Student: A tyrosine in a loop lies in the binding site of this target, a methyltransferase FkbM domain-containing protein. How does a 63-residue minibinder fit around it?

The target is MSLQDGSGKLIASSSQSTIYTLDTIVQRSSFSPNFIKIDTDGFDFKVLRGAVATIKAYAPIIYFEWSYAHLLEQAESPLAIFPLLRELGYLELVIFDNFGTLLCVLPSDDRQNLALLMDYTKDSSQIHYYDVLAIPSQSAFNLQEYLQLYTKQNTQAREWI

The starting binder is MKKFETPKEELDDLIEYIAKKGPQDEDPDAVQIYDASFDDEKNVLTLDDIGGTIEVYLKKKKN

Computed backbone of the complex, before any changes:
Amino acid sequence: MSLQDGSGKLIASSSQSTIYTLDTIVQRSSFSPNFIKIDTDGFDFKVLRGAVATIKAYAPIIYFEWSYAHLLEQAESPLAIFPLLRELGYLELVIFDNFGTLLCVLPSDDRQNLALLMDYTKDSSQIHYYDVLAIPSQSAFNLQEYLQLYTKQNTQAREWI
Amino acid sequence: MKKFETPKEELDDLIEYIAKKGPQDEDPDAVQIYDASFDDEKNVLTLDDIGGTIEVYLKKKKN
């Protein structure tokens, strides 16, 4: 039996109020997350805020889309997530452009450079969003080894000094 | 906490939990999750939400 009065009206209400946090889903399961990828077109910050207990329990590596346009559509402040991530122990961010190219590594509290990255997407004809890899401070993940491996896999040796 | 013998049993329970929902709680950070799937080879749970996907990579279990 249907629980909604009119499917169109309830569907619109459900899409606005949302149904579950990631914490609720993980808490119901025996899952032990070690990596979480979020690509939710402007709901990415809501997903992260709803995952705080999961993040505290498992300290997963987090990969999420960071899109000014999508965040604006959802009335999110584009820099709002980074203080939360830092408080949760995510001190380093690896930034990829929307072509998948590793662009830079930033401290999660580098508000000036994070703001410059967002401003860049407002005027760029090619870069409209980033993907962010957030590294937990107590992870076995070794960022320097990752950067060395990335360089070997994706670029030729650099000889410029 | 429910106990399951296999990841498939756990996935089936999660799908049923999602399907039973009526009007959901008012948590401002809740998102609509309307489907879930599990890839045994990658050990990845994928949650489909209205804006896209959330992929949860799990530690592999020892045989």

Tutor: That tyrosine is Y20. The binder's first helix lies against it and against target I25, R28 and F31. A long binder loop pairs with the Y20 backbone, while the third strand runs along target N34 to D39. All structures and binding effects here are computed estimates, untested by experiment. Each round is compared with the reference, the best design so far.

Student: Is the E10R+V31Y variant predicted to bind the target more strongly?

Tutor: No, it appears to bind more weakly. In the starting binder, helix residue E10 hydrogen-bonds to target S30, and loop residue V31 pairs with the target Y20 backbone and touches V47. The variant cannot be placed reliably, so its contacts, and which mutation is responsible, are unknown.

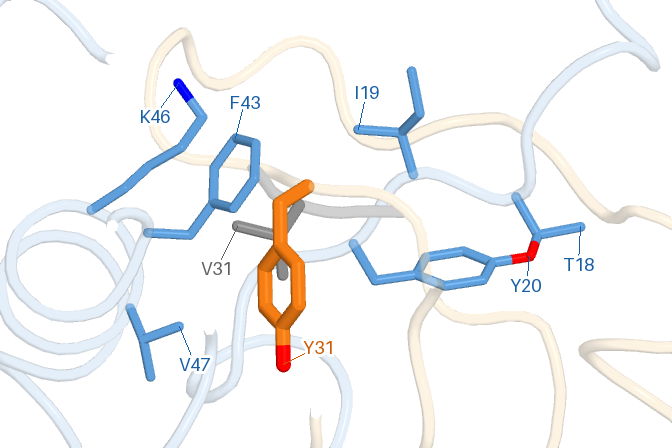
V31Y near target Y20 and V47, with the old side chain gray, the new one orange and target residues blue. Here and below, any dashes link polar atoms that lie close in one sampled model; the description keeps to bonds found in a majority of the models.

Student: Is L11A likely to make the binder stickier?

Tutor: Yes, it is predicted to be far stickier, and becomes the reference. The helix leucine has no stable target contact, and alanine only grazes target F31. However, binder L14, I18 and I54 gain packing against target R28, Y20 and L22, respectively. Removing bulk may let the helix settle more closely.

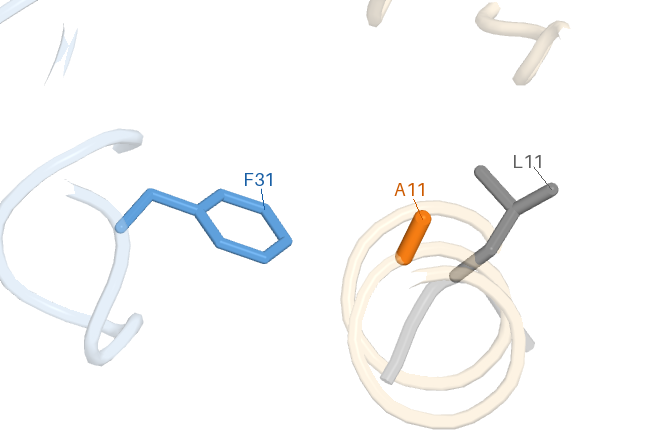
L11A beside target F31.

Student: Does K21G compromise recognition of the target?

Tutor: No, predicted recognition improves, and G21 is kept. The loop lysine rests on target T18, whereas glycine just brushes T18 and Y20. Binder I18 gains a backbone hydrogen bond to target Y20, while binder D25 loses one to target I19. Glycine's flexibility may help the chain turn out of the helix.

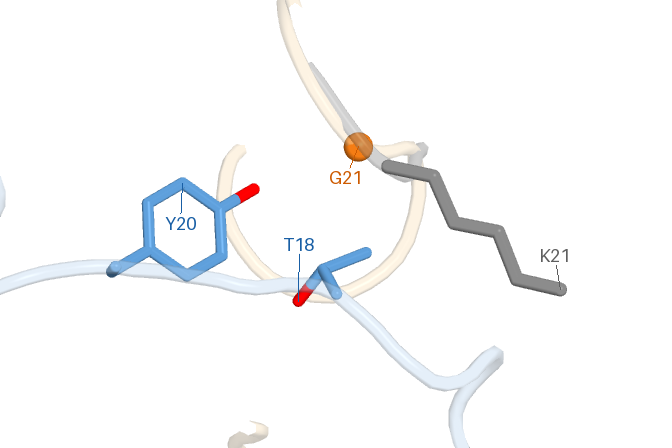
K21G near target T18 and Y20, with the old binder laid onto the new pose.

Student: After I50E, does binding go down?

Tutor: No, modelled binding stays level, so the reference stands. Either side chain at this loop position lies against target F43, glutamate perhaps through its methylene groups. Binder I18 loses its packing with target Y20.

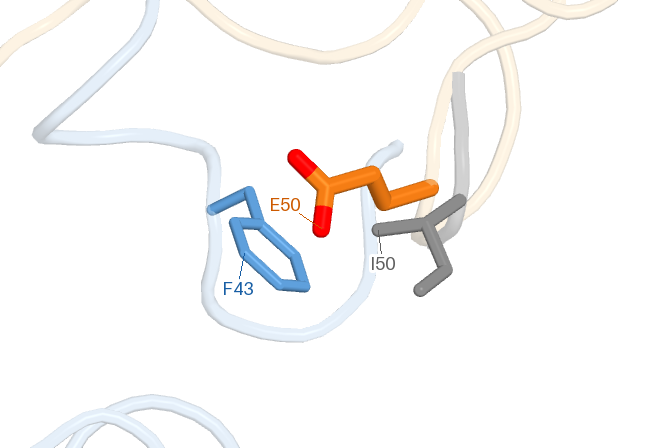
I50E beside target F43.

Student: Is K8R+E10D predicted to bind more strongly?

Tutor: No, it appears weaker and is dropped. In the helix, neither residue at position 8 holds the target, and D10 keeps glutamate's contacts with target S29, S30 and F31. Among other shifts, binder I18 loses its bond to target Y20 and its packing against I25. The shorter acid might tug the helix, but neither mutation is tested alone.

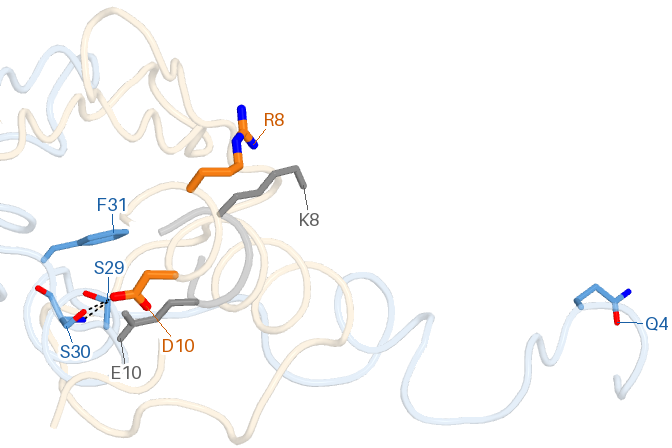
K8R+E10D with target S29, S30 and F31.

Student: Is I33V likely to make the binder stickier?

Tutor: No, it is predicted to be far less sticky, so I33 stays. Both loop residues pair with the backbone of target T18 and lean on Y20, and valine even adds a hydrogen bond. The contacts do not explain the drop, though removing a methyl group could leave a cavity.

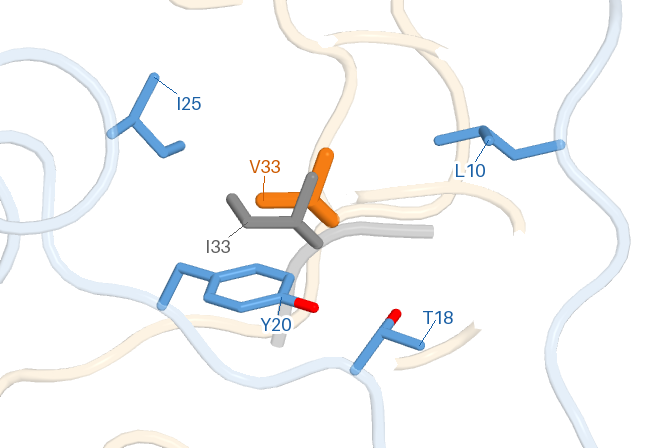
I33V among target T18, Y20 and I25.

Student: Does E16D+D25E compromise recognition?

Tutor: No, computed recognition is essentially unaffected, and neither is kept. Helix position 16 has no lasting target contact either way. In the loop, E25 retains aspartate's hydrogen bond to target T24 and also reaches I19, without evident benefit.

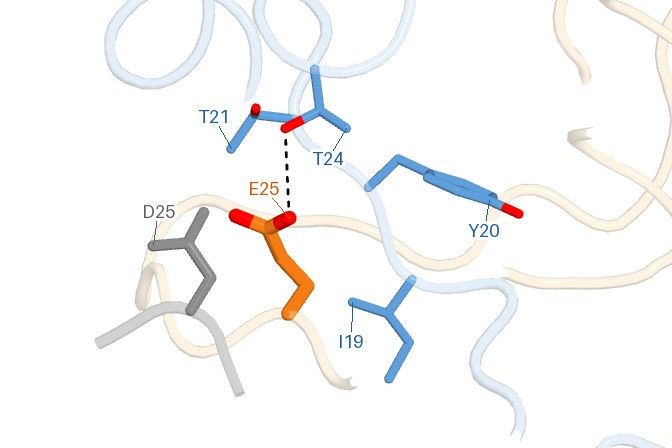
D25E near target I19 and T24.

Student: After K20I+I54V, does binding go down?

Tutor: No, it is expected to stay level, leaving the reference unchanged. Binder helix position 20 gives up a faint contact with target Q16. On the third strand, V54 touches target V47 as isoleucine does, and adds I38. Both side chains are nonpolar and branched near the backbone, which suits a strand.

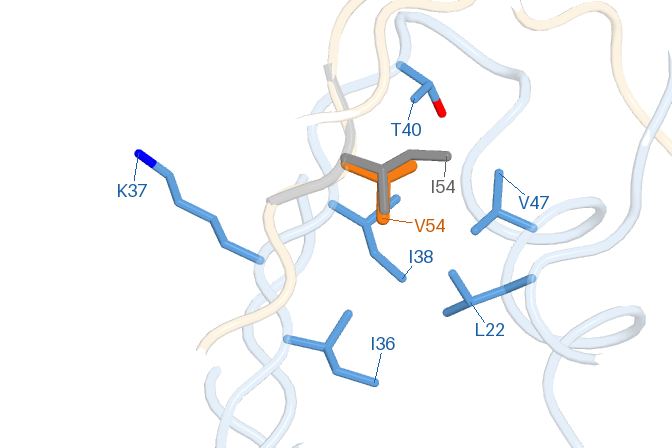
I54V near target I38 and V47.

Student: Is G22Y+I50F predicted to bind more strongly?

Tutor: No, it appears to bind more weakly and is set aside. Binder G22 only skims target Y20, while Y22 makes a backbone hydrogen bond to it. In another loop, F50 loses isoleucine's packing against target F43. Either that loss or the removal of a flexible glycine could be costly.

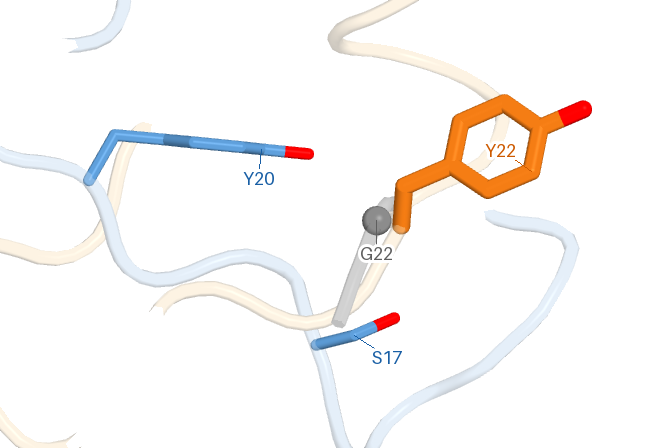
G22Y near target S17 and Y20.

Student: Is L14M+S37V likely to make the binder stickier?

Tutor: No, the prediction is much less sticky, so neither carries forward. Helix residue L14 fits against target I25, R28 and F31, but methionine misses R28, and binder I18 and L58 lose contacts too. Position 37, on the first strand, stays off the target. Leucine's branched shape may fit better, though S37V could also disturb the fold.

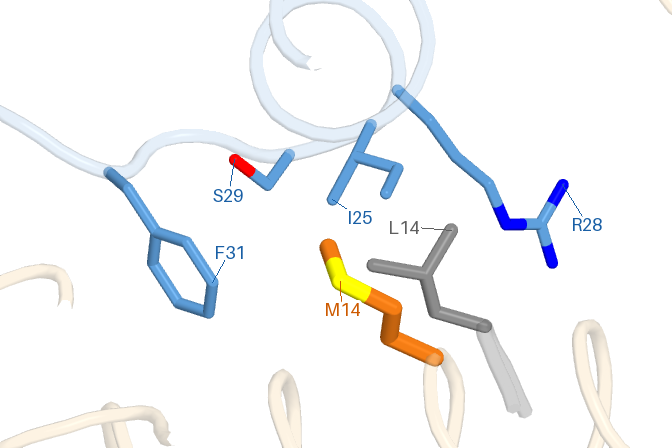
L14M among target I25, R28 and F31.

Student: Does D29H+V31K compromise recognition?

Tutor: Yes, predicted recognition is severely compromised, and the reference stands. Loop residue D29 forms a salt bridge with target R49, which histidine hardly reaches. K31 lies against target K46 and V47 but loses valine's backbone pairing with Y20. Removing an acid and adding a base plausibly clashes with this positive patch.

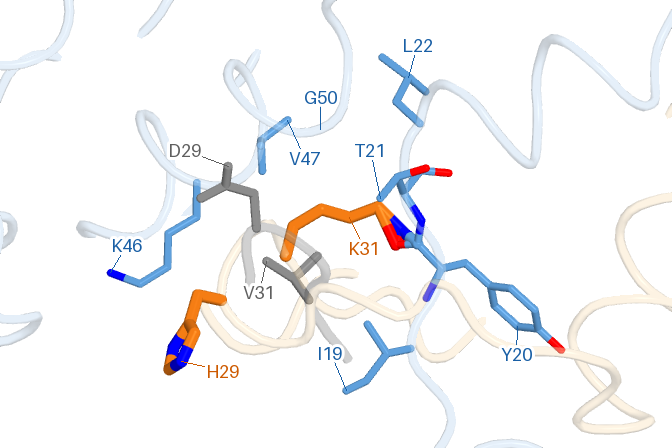
D29H+V31K with target Y20, K46 and V47.

Student: After P7N+Y17W, does binding go down?

Tutor: No, modelled binding goes up instead, and both helix mutations join the reference. Position 7 grazes target F31 before and after. W17 keeps tyrosine's packing against target Y20 and R28, without its backbone hydrogen bond. Binder I18 loses contacts, while binder K61 gains hydrogen bonds to target S30. A broader ring or the removal of a helix proline might help, but their shares are unknown.

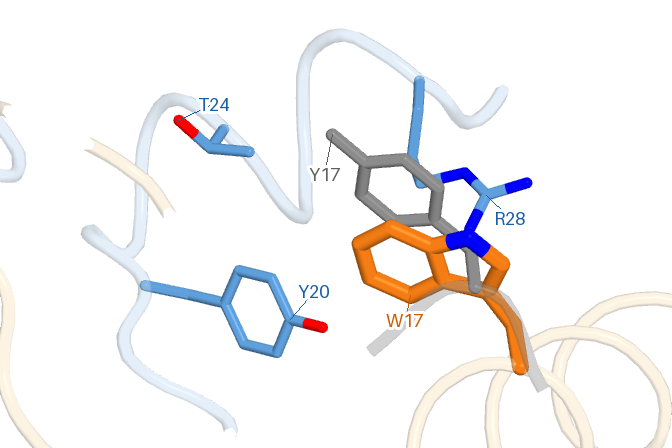
Y17W beside target Y20 and R28.

Student: Is W17L+D29E predicted to bind more strongly?

Tutor: No, it appears comparable and is not kept. Leucine gives up tryptophan's packing and only brushes target Y20, while E29 preserves the salt bridge to target R49. New backbone hydrogen bonds involving binder P23, Q24 and P28 may offset the losses.

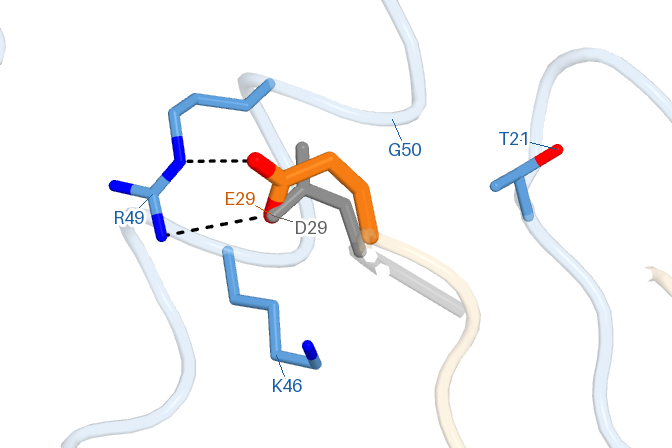
D29E near target K46 and R49.

Student: Is A11N likely to make the binder stickier?

Tutor: No, it is expected to be far less sticky, so alanine stays. Both residues scarcely meet target F31, but neighbouring binder E10 loses packing with target S29 and S30 and a bond to the S30 backbone. Since leucine also fares poorly here, this helix position probably needs a small side chain.

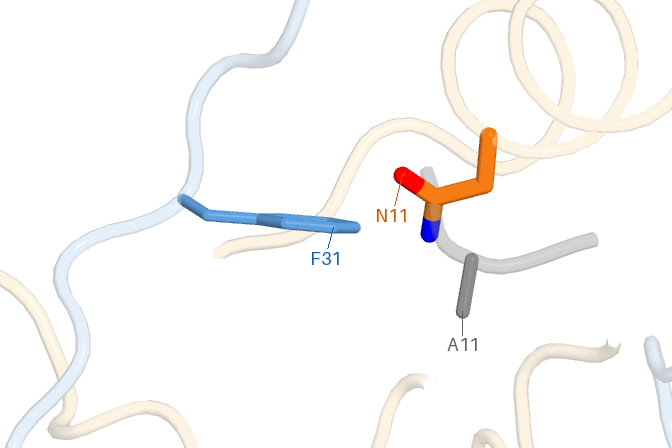
A11N beside target F31.

Student: Does N7M+D49A compromise recognition?

Tutor: No, computed recognition improves, making this the reference. M7 settles against target F31, which asparagine only skims. On the second strand, A49 largely gives up aspartate's contact with target T40. Binder A11 now also rests on target F31, and binder D13 gains a salt bridge to target R28. Better nonpolar cover or shedding an awkward charge could each contribute.

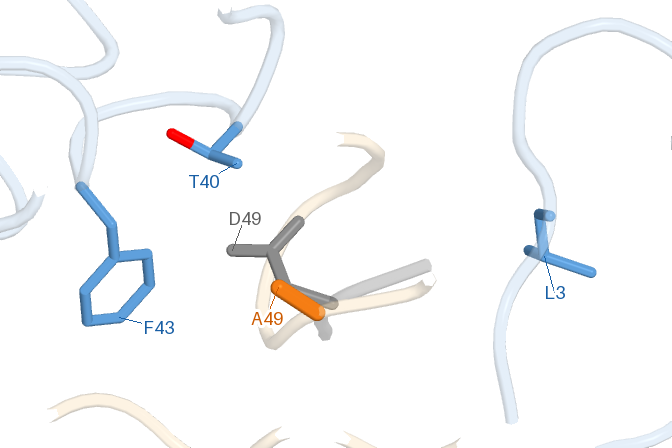
D49A near target T40 and F43.

Student: After V31I+D48K, does binding go down?

Tutor: No, predicted binding stays level, and neither is adopted. I31 keeps the loop's backbone pairing with target Y20 and its contact with K46, though not V47. Strand position 48 loses only a glancing contact with target S7.

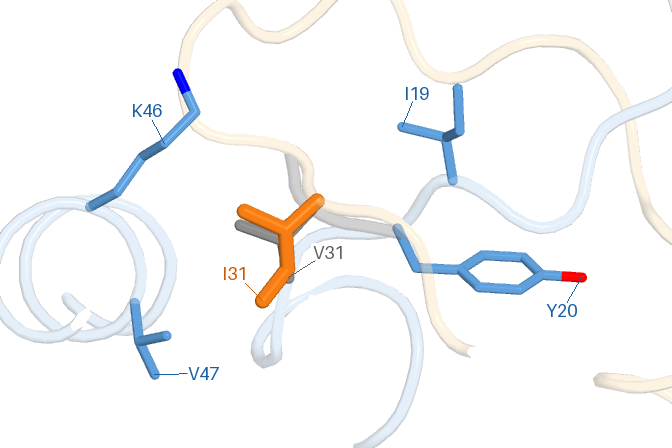
V31I among target Y20, K46 and V47.

Student: Is M7N+D27S predicted to bind more strongly?

Tutor: No, it appears comparable, so M7 and D27 remain. Asparagine loosens the helix's contact with target F31, and serine loosens the loop's contact with target T21. This hints that D49A matters more in the earlier pair, although D27S clouds the comparison.

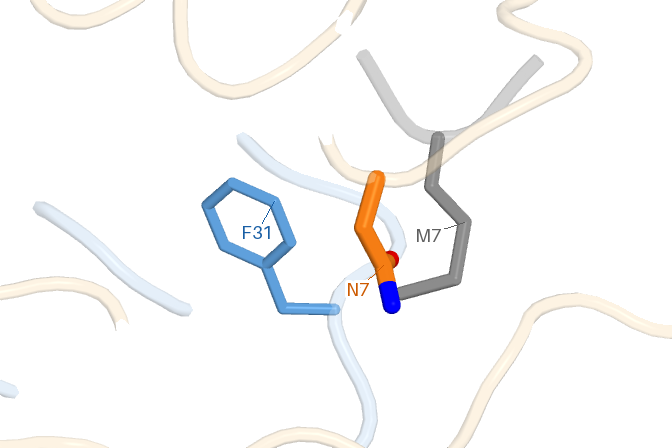
M7N beside target F31.

Student: Is D48T likely to make the binder stickier?

Tutor: No, its expected stickiness is unchanged. The strand aspartate only just reaches target S7 and threonine makes no stable contact, so this position seems peripheral. D48 stays.

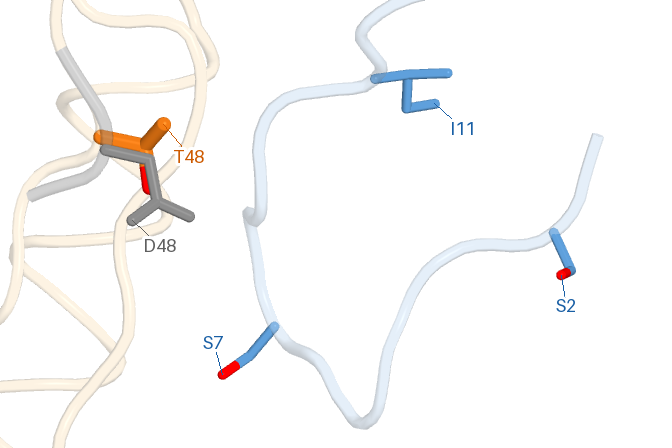
D48T near target S2, S7 and I11.

Student: Which design ranks best overall?

Tutor: The one carrying P7M+L11A+Y17W+K21G+D49A. It is predicted to bind far better than the start, with a confidently modelled interface.

Its sequence is MKKFETMKEEADDLIEWIAKGGPQDEDPDAVQIYDASFDDEKNVLTLDAIGGTIEVYLKKKKN

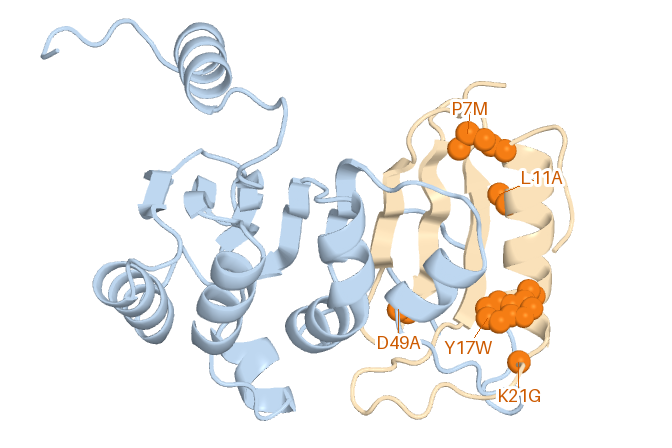
The final complex, with the target pale blue, the binder pale orange and side chains that differ from the start as orange spheres.

Student: What does this target want from a binder?

Tutor: The predictions favor a helix that fits closely over target Y20, I25, R28 and F31, with small alanine at binder position 11 and glycine just past the helix at 21. Paired mutations also support keeping binder E10 and L14. M7 and W17 supply nonpolar cover, though neither seems indispensable.

In the binder's long loop, they favor isoleucine at 33 against target Y20, valine or isoleucine at 31, and an acid at 29 facing target R49. The third strand contributes backbone pairing, while binder positions 48 and 54 tolerate some change. They argue against enlarging position 11, shortening position 33, or bringing positive charge toward target K46 and R49.